# Side-chain swaps in a minibinder for an archaeal acyl-CoA thioesterase

Target, an archaeal acyl-CoA thioesterase: MRQSKPVSASRSILSMQMLPSDANPMGFVHGGTILKLVDTAAAVAAMRHARQTVVSASIDKMDFYHRVFVGDLLILKSSVNYTGRTSMEVGVRIEAEDLKTGKTSHTGSSYVTYVALDDEGEPTEIPEVNPHTKEEKRRWLEGKQRREVRLRLARKRGKA

Starting minibinder: QTIDLSGYDVDFLKGLSEEQKRKILRKILKFMKEEDSRSEVKDDAGKFLKELGVNVDDMEVLDLVLAVKAVKDEFPDIKDPDELIEIFLKGL

Predicted starting complex, target first:
Amino acid sequence: MRQSKPVSASRSILSMQMLPSDANPMGFVHGGTILKLVDTAAAVAAMRHARQTVVSASIDKMDFYHRVFVGDLLILKSSVNYTGRTSMEVGVRIEAEDLKTGKTSHTGSSYVTYVALDDEGEPTEIPEVNPHTKEEKRRWLEGKQRREVRLRLARKRGKA
Amino acid sequence: QTIDLSGYDVDFLKGLSEEQKRKILRKILKFMKEEDSRSEVKDDAGKFLKELGVNVDDMEVLDLVLAVKAVKDEFPDIKDPDELIEIFLKGL
């Protein structure tokens, strides 16, 4: 089997306080602002795992459970869930902290697939991710299933 | 030589005969030698266990594959699969 890295090798945290420019007039942070930051945070996790340039291939899920307000600290926790040969799925946990109270809530989740590229821009092999905790193993199994569904759907459309 | 397997839910093996345990472990080591990815090894291990009539879920199959890999990684100089199997069984 190929070289492997623990989930912790890709773990990254991006934190940013939400400003009025990030929100609508009611003070609710735009979903698009959060999405841009999710893509940034997820790419960092992918690059830490692969130590190569990465490109996004798909966003498989983007869920928002709670509103994020101006003044909140947005916290994006990212790590690689699952690896194929040249691709990986990054999971992003989206939290918001009320800086006055210290209360943190889980406000969203996302799964983004990246492909690693060599210096010529061609897909290149990456290390496998090695899950250790029960939660990391669950994420690996779920990521494998999401990939299998995508590949199955691609075969159905693969008349192309 | 010993290894701590407590991080892996492989207790389903304890209910099997010594012959069945060795058969399973030898087969997984063979899959790991022949295949490129953990995903392929897990799929093949799951199919093999089902053919033997062993009732396991996906987490148990993943943990079995991870546990066998942990033994291999801890003892990289041991090439004889039977030695690796004995180390695994001692840690079970």

All structures and outcomes here are computed predictions, plausible but untested by experiment.

## p.Lys33Glu

Problem: Each mutant alters the template, the best binder so far, which at first is the starting design. Binder Lys33, in helix 2, has no lasting target contact. Tag the p.Lys33Glu mutant's predicted binding as better, worse or tied.

Solution: Better, and this mutant becomes the template. Glu33 has no lasting contact either, so the contacts do not explain the gain.

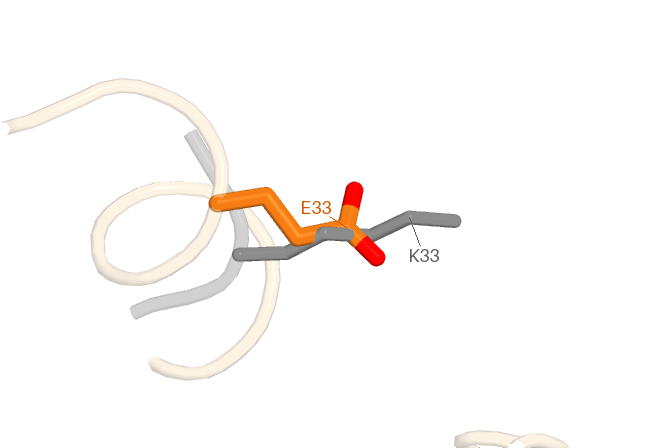
The p.Lys33Glu swap, with no target residue near enough to draw; close-ups show old side chains in gray, new ones in orange and target residues in blue. Throughout, dashed lines are the polar contacts of just the one model drawn; some don't hold up in repeat predictions, and the text doesn't count them.

## p.Leu62Arg and p.Leu66Arg

Problem: In binder helix 4, Leu62 rests against target Lys137, Trp140 and Leu141, and Leu66 against Pro131 and Lys137. In the model, do p.Leu62Arg and p.Leu66Arg together tighten or loosen the complex?

Solution: They loosen it greatly, leaving no reliable pose. Two positive charges probably suit this largely nonpolar patch beside target Lys137 poorly, though their effects cannot be separated.

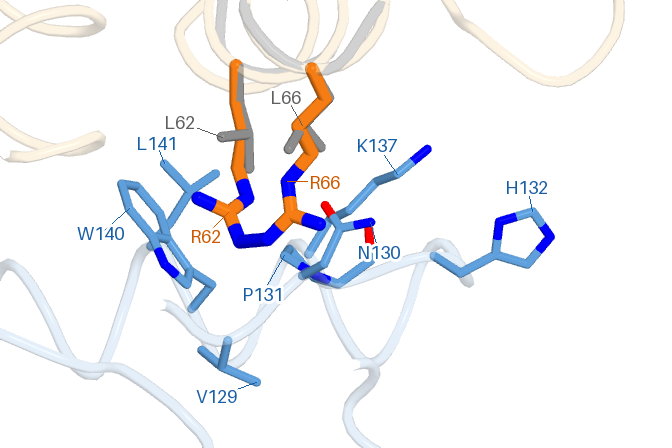
The p.Leu62Arg and p.Leu66Arg swaps overlaid on the template's pose, near target Pro131, Lys137, Trp140 and Leu141.

## p.Asp63Ala

Problem: Binder Asp63, in helix 4, lies against target Lys137 and forms a salt bridge with it. Is the p.Asp63Ala mutant predicted to hold the target more tightly?

Solution: Seemingly not; its grip loosens. Ala63 only grazes target Lys137, and binder Gly7 loses its backbone hydrogen bond to that lysine. Binder Asp9 picks up a salt bridge to it, but apparently cannot make up the loss.

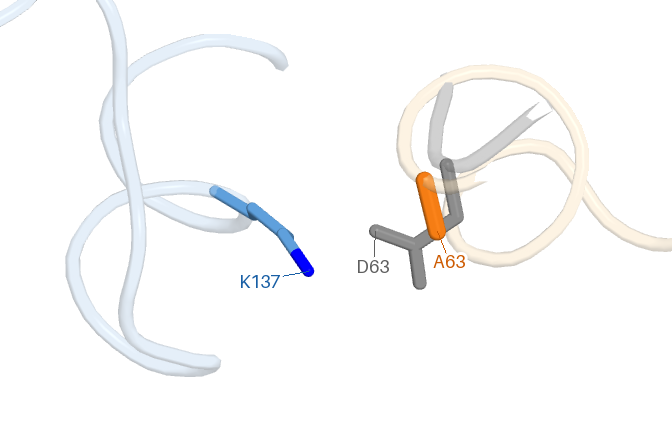
The p.Asp63Ala swap beside target Lys137.

## p.Leu62Phe

Problem: Binder Leu62 contacts target Lys137, Trp140 and Leu141. Claim: the p.Leu62Phe mutant is a better predicted binder than the template. Agree or disagree?

Solution: Disagree; it is predicted to bind worse. Phe62 keeps all three partners and also reaches target Pro131. Touching more residues need not mean fitting better, and the flat, bulky ring may match this site less well than leucine.

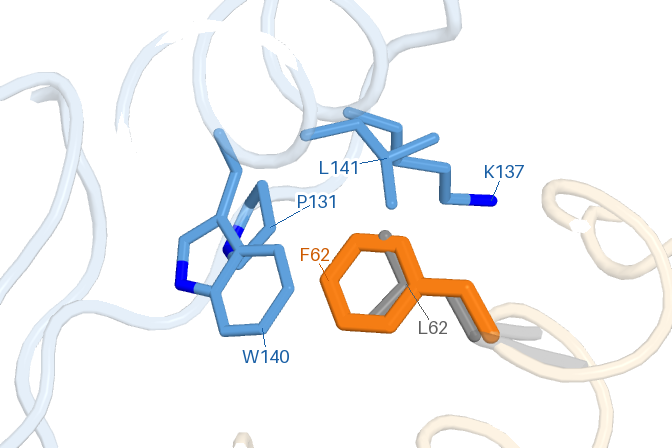
The p.Leu62Phe swap among target Pro131, Lys137, Trp140 and Leu141.

## p.Leu62Tyr

Problem: The p.Leu62Tyr swap replaces the same binder leucine, next to target Lys137, Trp140 and Leu141. Would this mutant be a stronger or weaker candidate for binding?

Solution: Much weaker, the model suggests, and no dependable pose emerges. Tyrosine adds a hydroxyl to phenylalanine's ring, perhaps combining excess bulk with a polar group that is costly to bury.

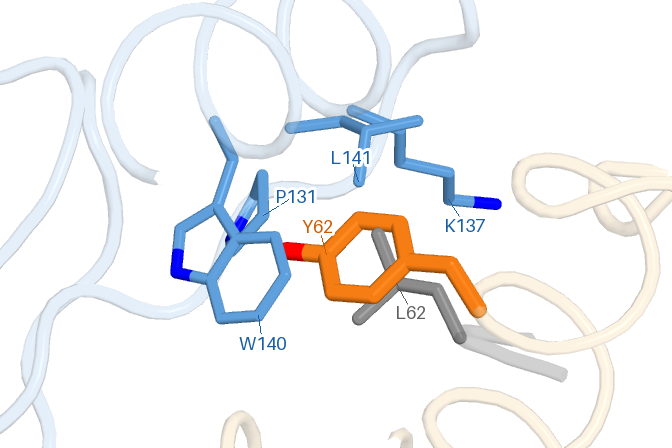
The p.Leu62Tyr swap with target Pro131, Lys137, Trp140 and Leu141.

## p.Gly7Trp and p.Arg38Met

Problem: The backbone of binder Gly7, in a loop, hydrogen-bonds to target Lys137. Binder Arg38, in helix 3, touches target Met1, Glu128 and Trp140, and hydrogen-bonds to Glu128 and the Val129 backbone. Tag predicted binding with p.Gly7Trp and p.Arg38Met as better, worse or tied.

Solution: Far worse, with no trustworthy pose. Tryptophan may crowd the loop, and methionine lacks arginine's hydrogen-bonding tip; either could be responsible.

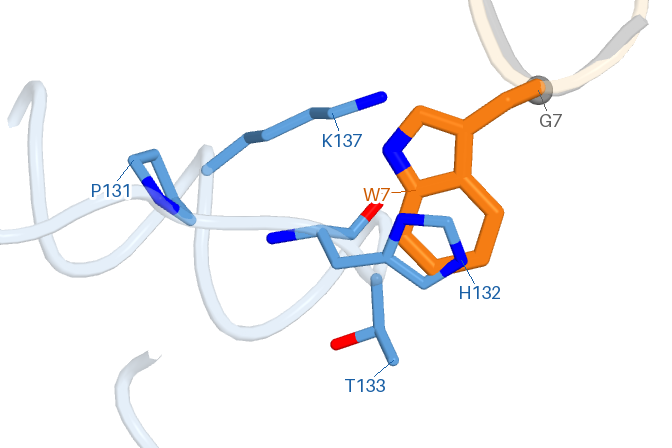
The p.Gly7Trp swap overlaid on the template's pose, near target Pro131, His132, Thr133 and Lys137.

## p.Asp58Ile

Problem: Binder Asp58, in helix 4, sits against target Leu141. In the model, does p.Asp58Ile tighten or loosen the complex?

Solution: It loosens it sharply, and the binder's placement becomes uncertain. A nonpolar partner for target Leu141 sounds attractive, so that contact does not explain the result. An acidic side chain may instead help stabilize this end of the helix.

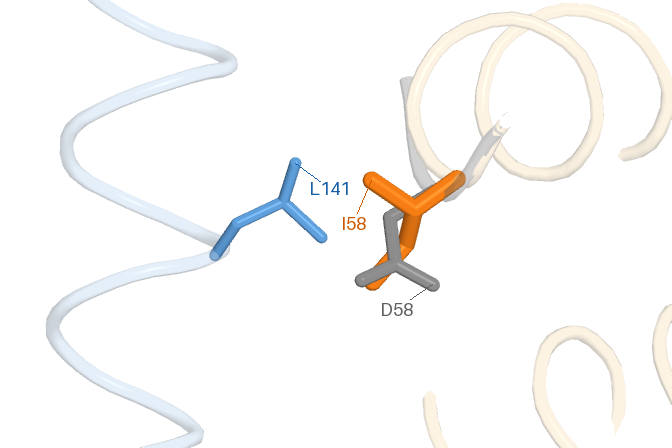
The p.Asp58Ile swap beside target Leu141.

## p.Leu62Glu

Problem: Binder Leu62 lies against target Trp140, Leu141 and the positively charged Lys137. Is the p.Leu62Glu mutant predicted to hold on more tightly?

Solution: Seemingly not; its grip is far looser, with no convincing pose. Burying a carboxylate against nonpolar surface probably costs more than the nearby lysine can repay.

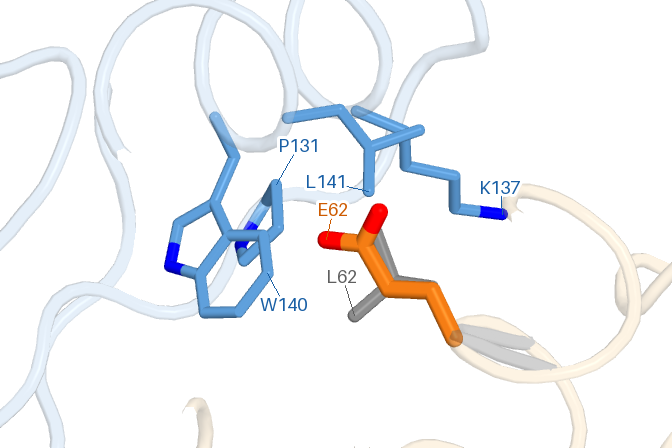
The p.Leu62Glu swap overlaid on the template's pose, with target Pro131, Lys137, Trp140 and Leu141.

## p.Arg38Tyr

Problem: Binder Arg38 touches target Met1, Glu128 and Trp140, hydrogen-bonding to Glu128 and the Val129 backbone. Claim: the p.Arg38Tyr mutant is a better predicted binder than the template. Agree or disagree?

Solution: Agree; it is predicted to bind better and becomes the template, keeping Glu33. Tyr38 retains both hydrogen bonds, adds one to target Trp140, and nestles against Glu128, Val129 and Trp140. Binder Asp36 also gains a backbone hydrogen bond with target Arg2 and a salt bridge with Arg85. The ring plausibly suits this partly nonpolar site better than a flexible, charged chain.

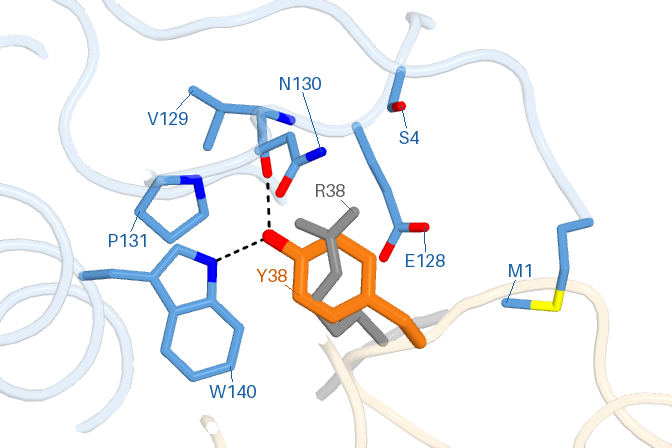
The p.Arg38Tyr swap with target residues including Glu128, Val129 and Trp140.

## p.Leu66Ala

Problem: In the current template, binder Leu66 leans on target Pro131. Would the p.Leu66Ala mutant be a stronger or weaker candidate for binding?

Solution: Much weaker, by prediction, and it finds no reliable pose. Alanine is probably too short to cover the proline and offers no other interaction in exchange.

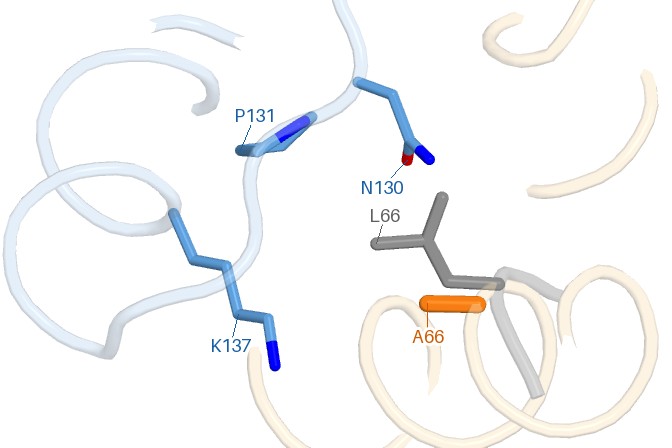
The p.Leu66Ala swap near target Asn130, Pro131 and Lys137.

## p.Tyr38Ile and p.Lys42Phe

Problem: Binder Tyr38 contacts and hydrogen-bonds to target Glu128, Val129 and Trp140. One turn along helix 3, Lys42 touches target Trp140. Tag predicted binding with p.Tyr38Ile and p.Lys42Phe as better, worse or tied.

Solution: Better, so both swaps join Glu33 in the template. Ile38 gives up tyrosine's side-chain hydrogen bonds, keeps its backbone bond to target Glu128, and contacts Glu128, Asn130 and Trp140. Phe42 spreads across target Trp140, Leu141 and Lys144. Broader nonpolar packing around the tryptophan is a likely reason, but neither swap can be credited alone.

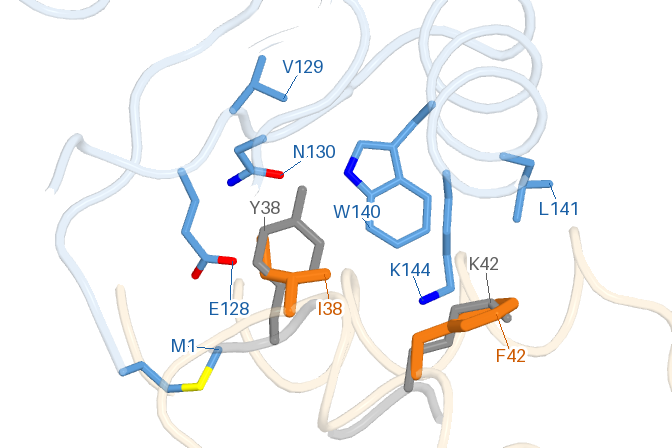
The p.Tyr38Ile and p.Lys42Phe swaps with target Glu128, Asn130, Trp140, Leu141 and Lys144.

## p.Glu35Gln and p.Leu66Phe

Problem: Binder Glu35, in a loop, just brushes target Met1, while Leu66 now contacts target Pro131 and Lys137. In the model, do p.Glu35Gln and p.Leu66Phe tighten or loosen the complex?

Solution: They loosen it greatly. Gln35 still only brushes target Met1. Phe66 leaves Lys137 and lies against target Val129, Asn130, Pro131 and Trp140, while binder Asp36 loses its salt bridge to target Arg85. The larger ring may shift the binder, although the loop swap could contribute.

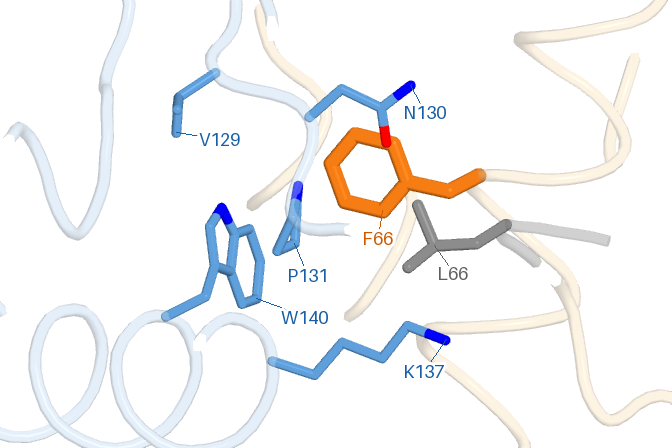
The p.Leu66Phe swap among target Val129, Asn130, Pro131, Lys137 and Trp140.

## p.Ile38Met and p.Leu62Glu

Problem: Binder Ile38 contacts target Glu128, Asn130 and Trp140, and Leu62 contacts Lys137, Trp140 and Leu141. With p.Ile38Met and p.Leu62Glu, is the mutant predicted to hold on more tightly?

Solution: Seemingly not; its grip weakens drastically and its pose is unresolved. Glu62 alone did as much to an earlier template, so this says little about Met38.

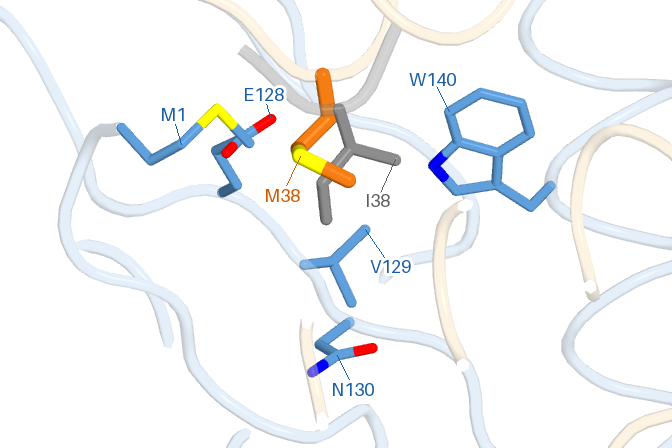
The p.Ile38Met swap overlaid on the template's pose, near target Glu128, Asn130 and Trp140.

## p.Asp58Glu

Problem: Binder Asp58 still touches target Leu141. Claim: the p.Asp58Glu mutant is a better predicted binder than the template. Agree or disagree?

Solution: Disagree; predicted binding is about equal, and the template keeps Asp58. Glu58 preserves both the contact and the charge. Set beside the isoleucine result, this suggests that acidic or polar character matters more here than exact length.

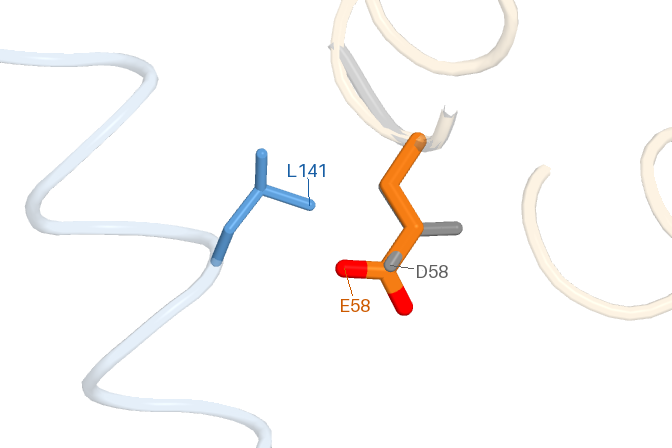
The p.Asp58Glu swap beside target Leu141.

## p.Leu66Asp

Problem: Binder Leu66 rests on target Pro131 and Lys137. Would the p.Leu66Asp mutant be a stronger or weaker candidate for binding?

Solution: Weaker, it seems from the model. Asp66 forms a salt bridge with target Lys137 but loses Pro131. Binder Gly7 also loses its bond to target Lys137, and binder Ile38 its contact with target Trp140. The charge pair may partly offset the lost packing, which alanine could not do.

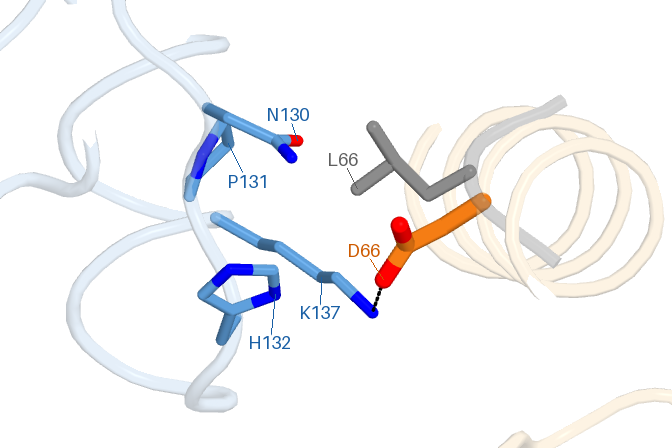
The p.Leu66Asp swap near target Pro131 and Lys137.

## p.Glu35Arg and p.Asp43Pro

Problem: Binder Glu35 grazes target Met1. Binder Asp43, in helix 3, forms a salt bridge with target Lys144 but lies near the like-charged Glu148. Tag predicted binding with p.Glu35Arg and p.Asp43Pro as better, worse or tied.

Solution: Worse. Arg35 still only grazes target Met1, Pro43 makes no lasting contact, and binder Ser39 loses its hydrogen bonds to target Tyr82 and Lys144. Proline removes the salt bridge and may distort the helix, making it the likelier cause, though it is not tested alone.

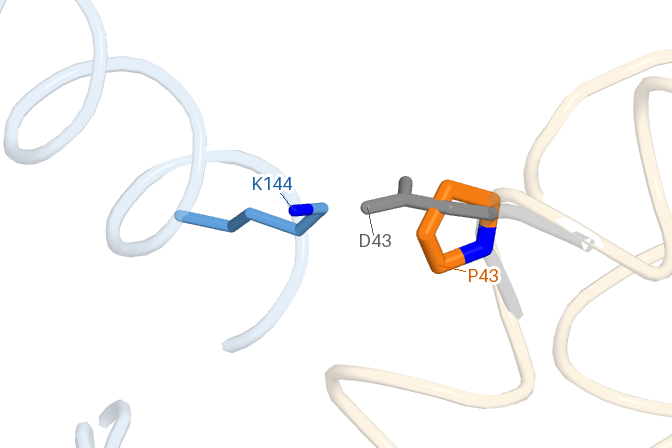
The p.Asp43Pro swap beside target Lys144.

## p.Glu35Gln and p.Ser39Trp

Problem: Binder Glu35 has only its slight contact with target Met1. Binder Ser39, in helix 3, hydrogen-bonds to target Tyr82 and Lys144 and touches Tyr82 and Trp140. In the model, do p.Glu35Gln and p.Ser39Trp tighten or loosen the complex?

Solution: They loosen it. Gln35 keeps the slight contact, and Trp39 lies against target Tyr82 and Trp140 but makes neither hydrogen bond. That loss may outweigh new polar contacts from binder Ser37 and Glu40 to target Arg2 and Arg85, though Gln35 cannot be ruled out.

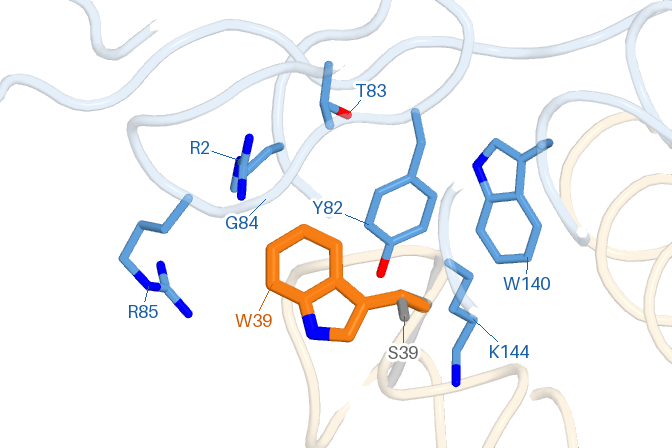
The p.Ser39Trp swap with target residues including Tyr82, Trp140 and Lys144.

## The overall best design

The last template carries p.Lys33Glu, p.Arg38Ile and p.Lys42Phe. It is predicted to bind far better than the starting design, and its modelled interface is confident.

Final sequence: QTIDLSGYDVDFLKGLSEEQKRKILRKILKFMEEEDSISEVFDDAGKFLKELGVNVDDMEVLDLVLAVKAVKDEFPDIKDPDELIEIFLKGL

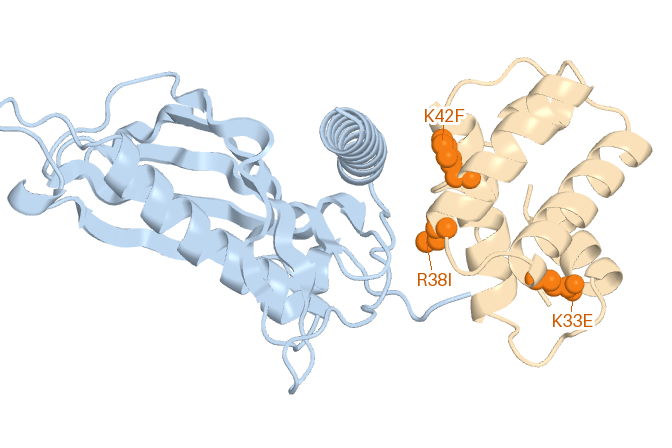
The final complex, with the target pale blue, the binder pale orange and side chains that differ from the start shown as orange spheres.

## What this target wants from a binder

The predictions favor nonpolar packing by binder helices 3 and 4 around target Trp140, Leu141 and Pro131. Binder Ile38 and Phe42 work well as a pair, Met59 covers target Lys137, Arg138 and Leu141, and leucine beats every replacement tried at binder positions 62 and 66.

Around that core, they favor polar partners. Binder Asp63 and the Gly7 backbone meet target Lys137, binder Ser39 and Asp43 meet target Lys144, and binder Asp36 meets target Arg2 and Arg85. An acid at binder position 58 and Glu33 are also favored, for reasons the contacts leave open.

The predictions argue against rings or charges at binder position 62, alanine or aspartate at 66, alanine at 63 and isoleucine at 58. Tryptophan at 7 or 39, proline at 43 and phenylalanine at 66 are also suspect, although each appears only alongside another swap.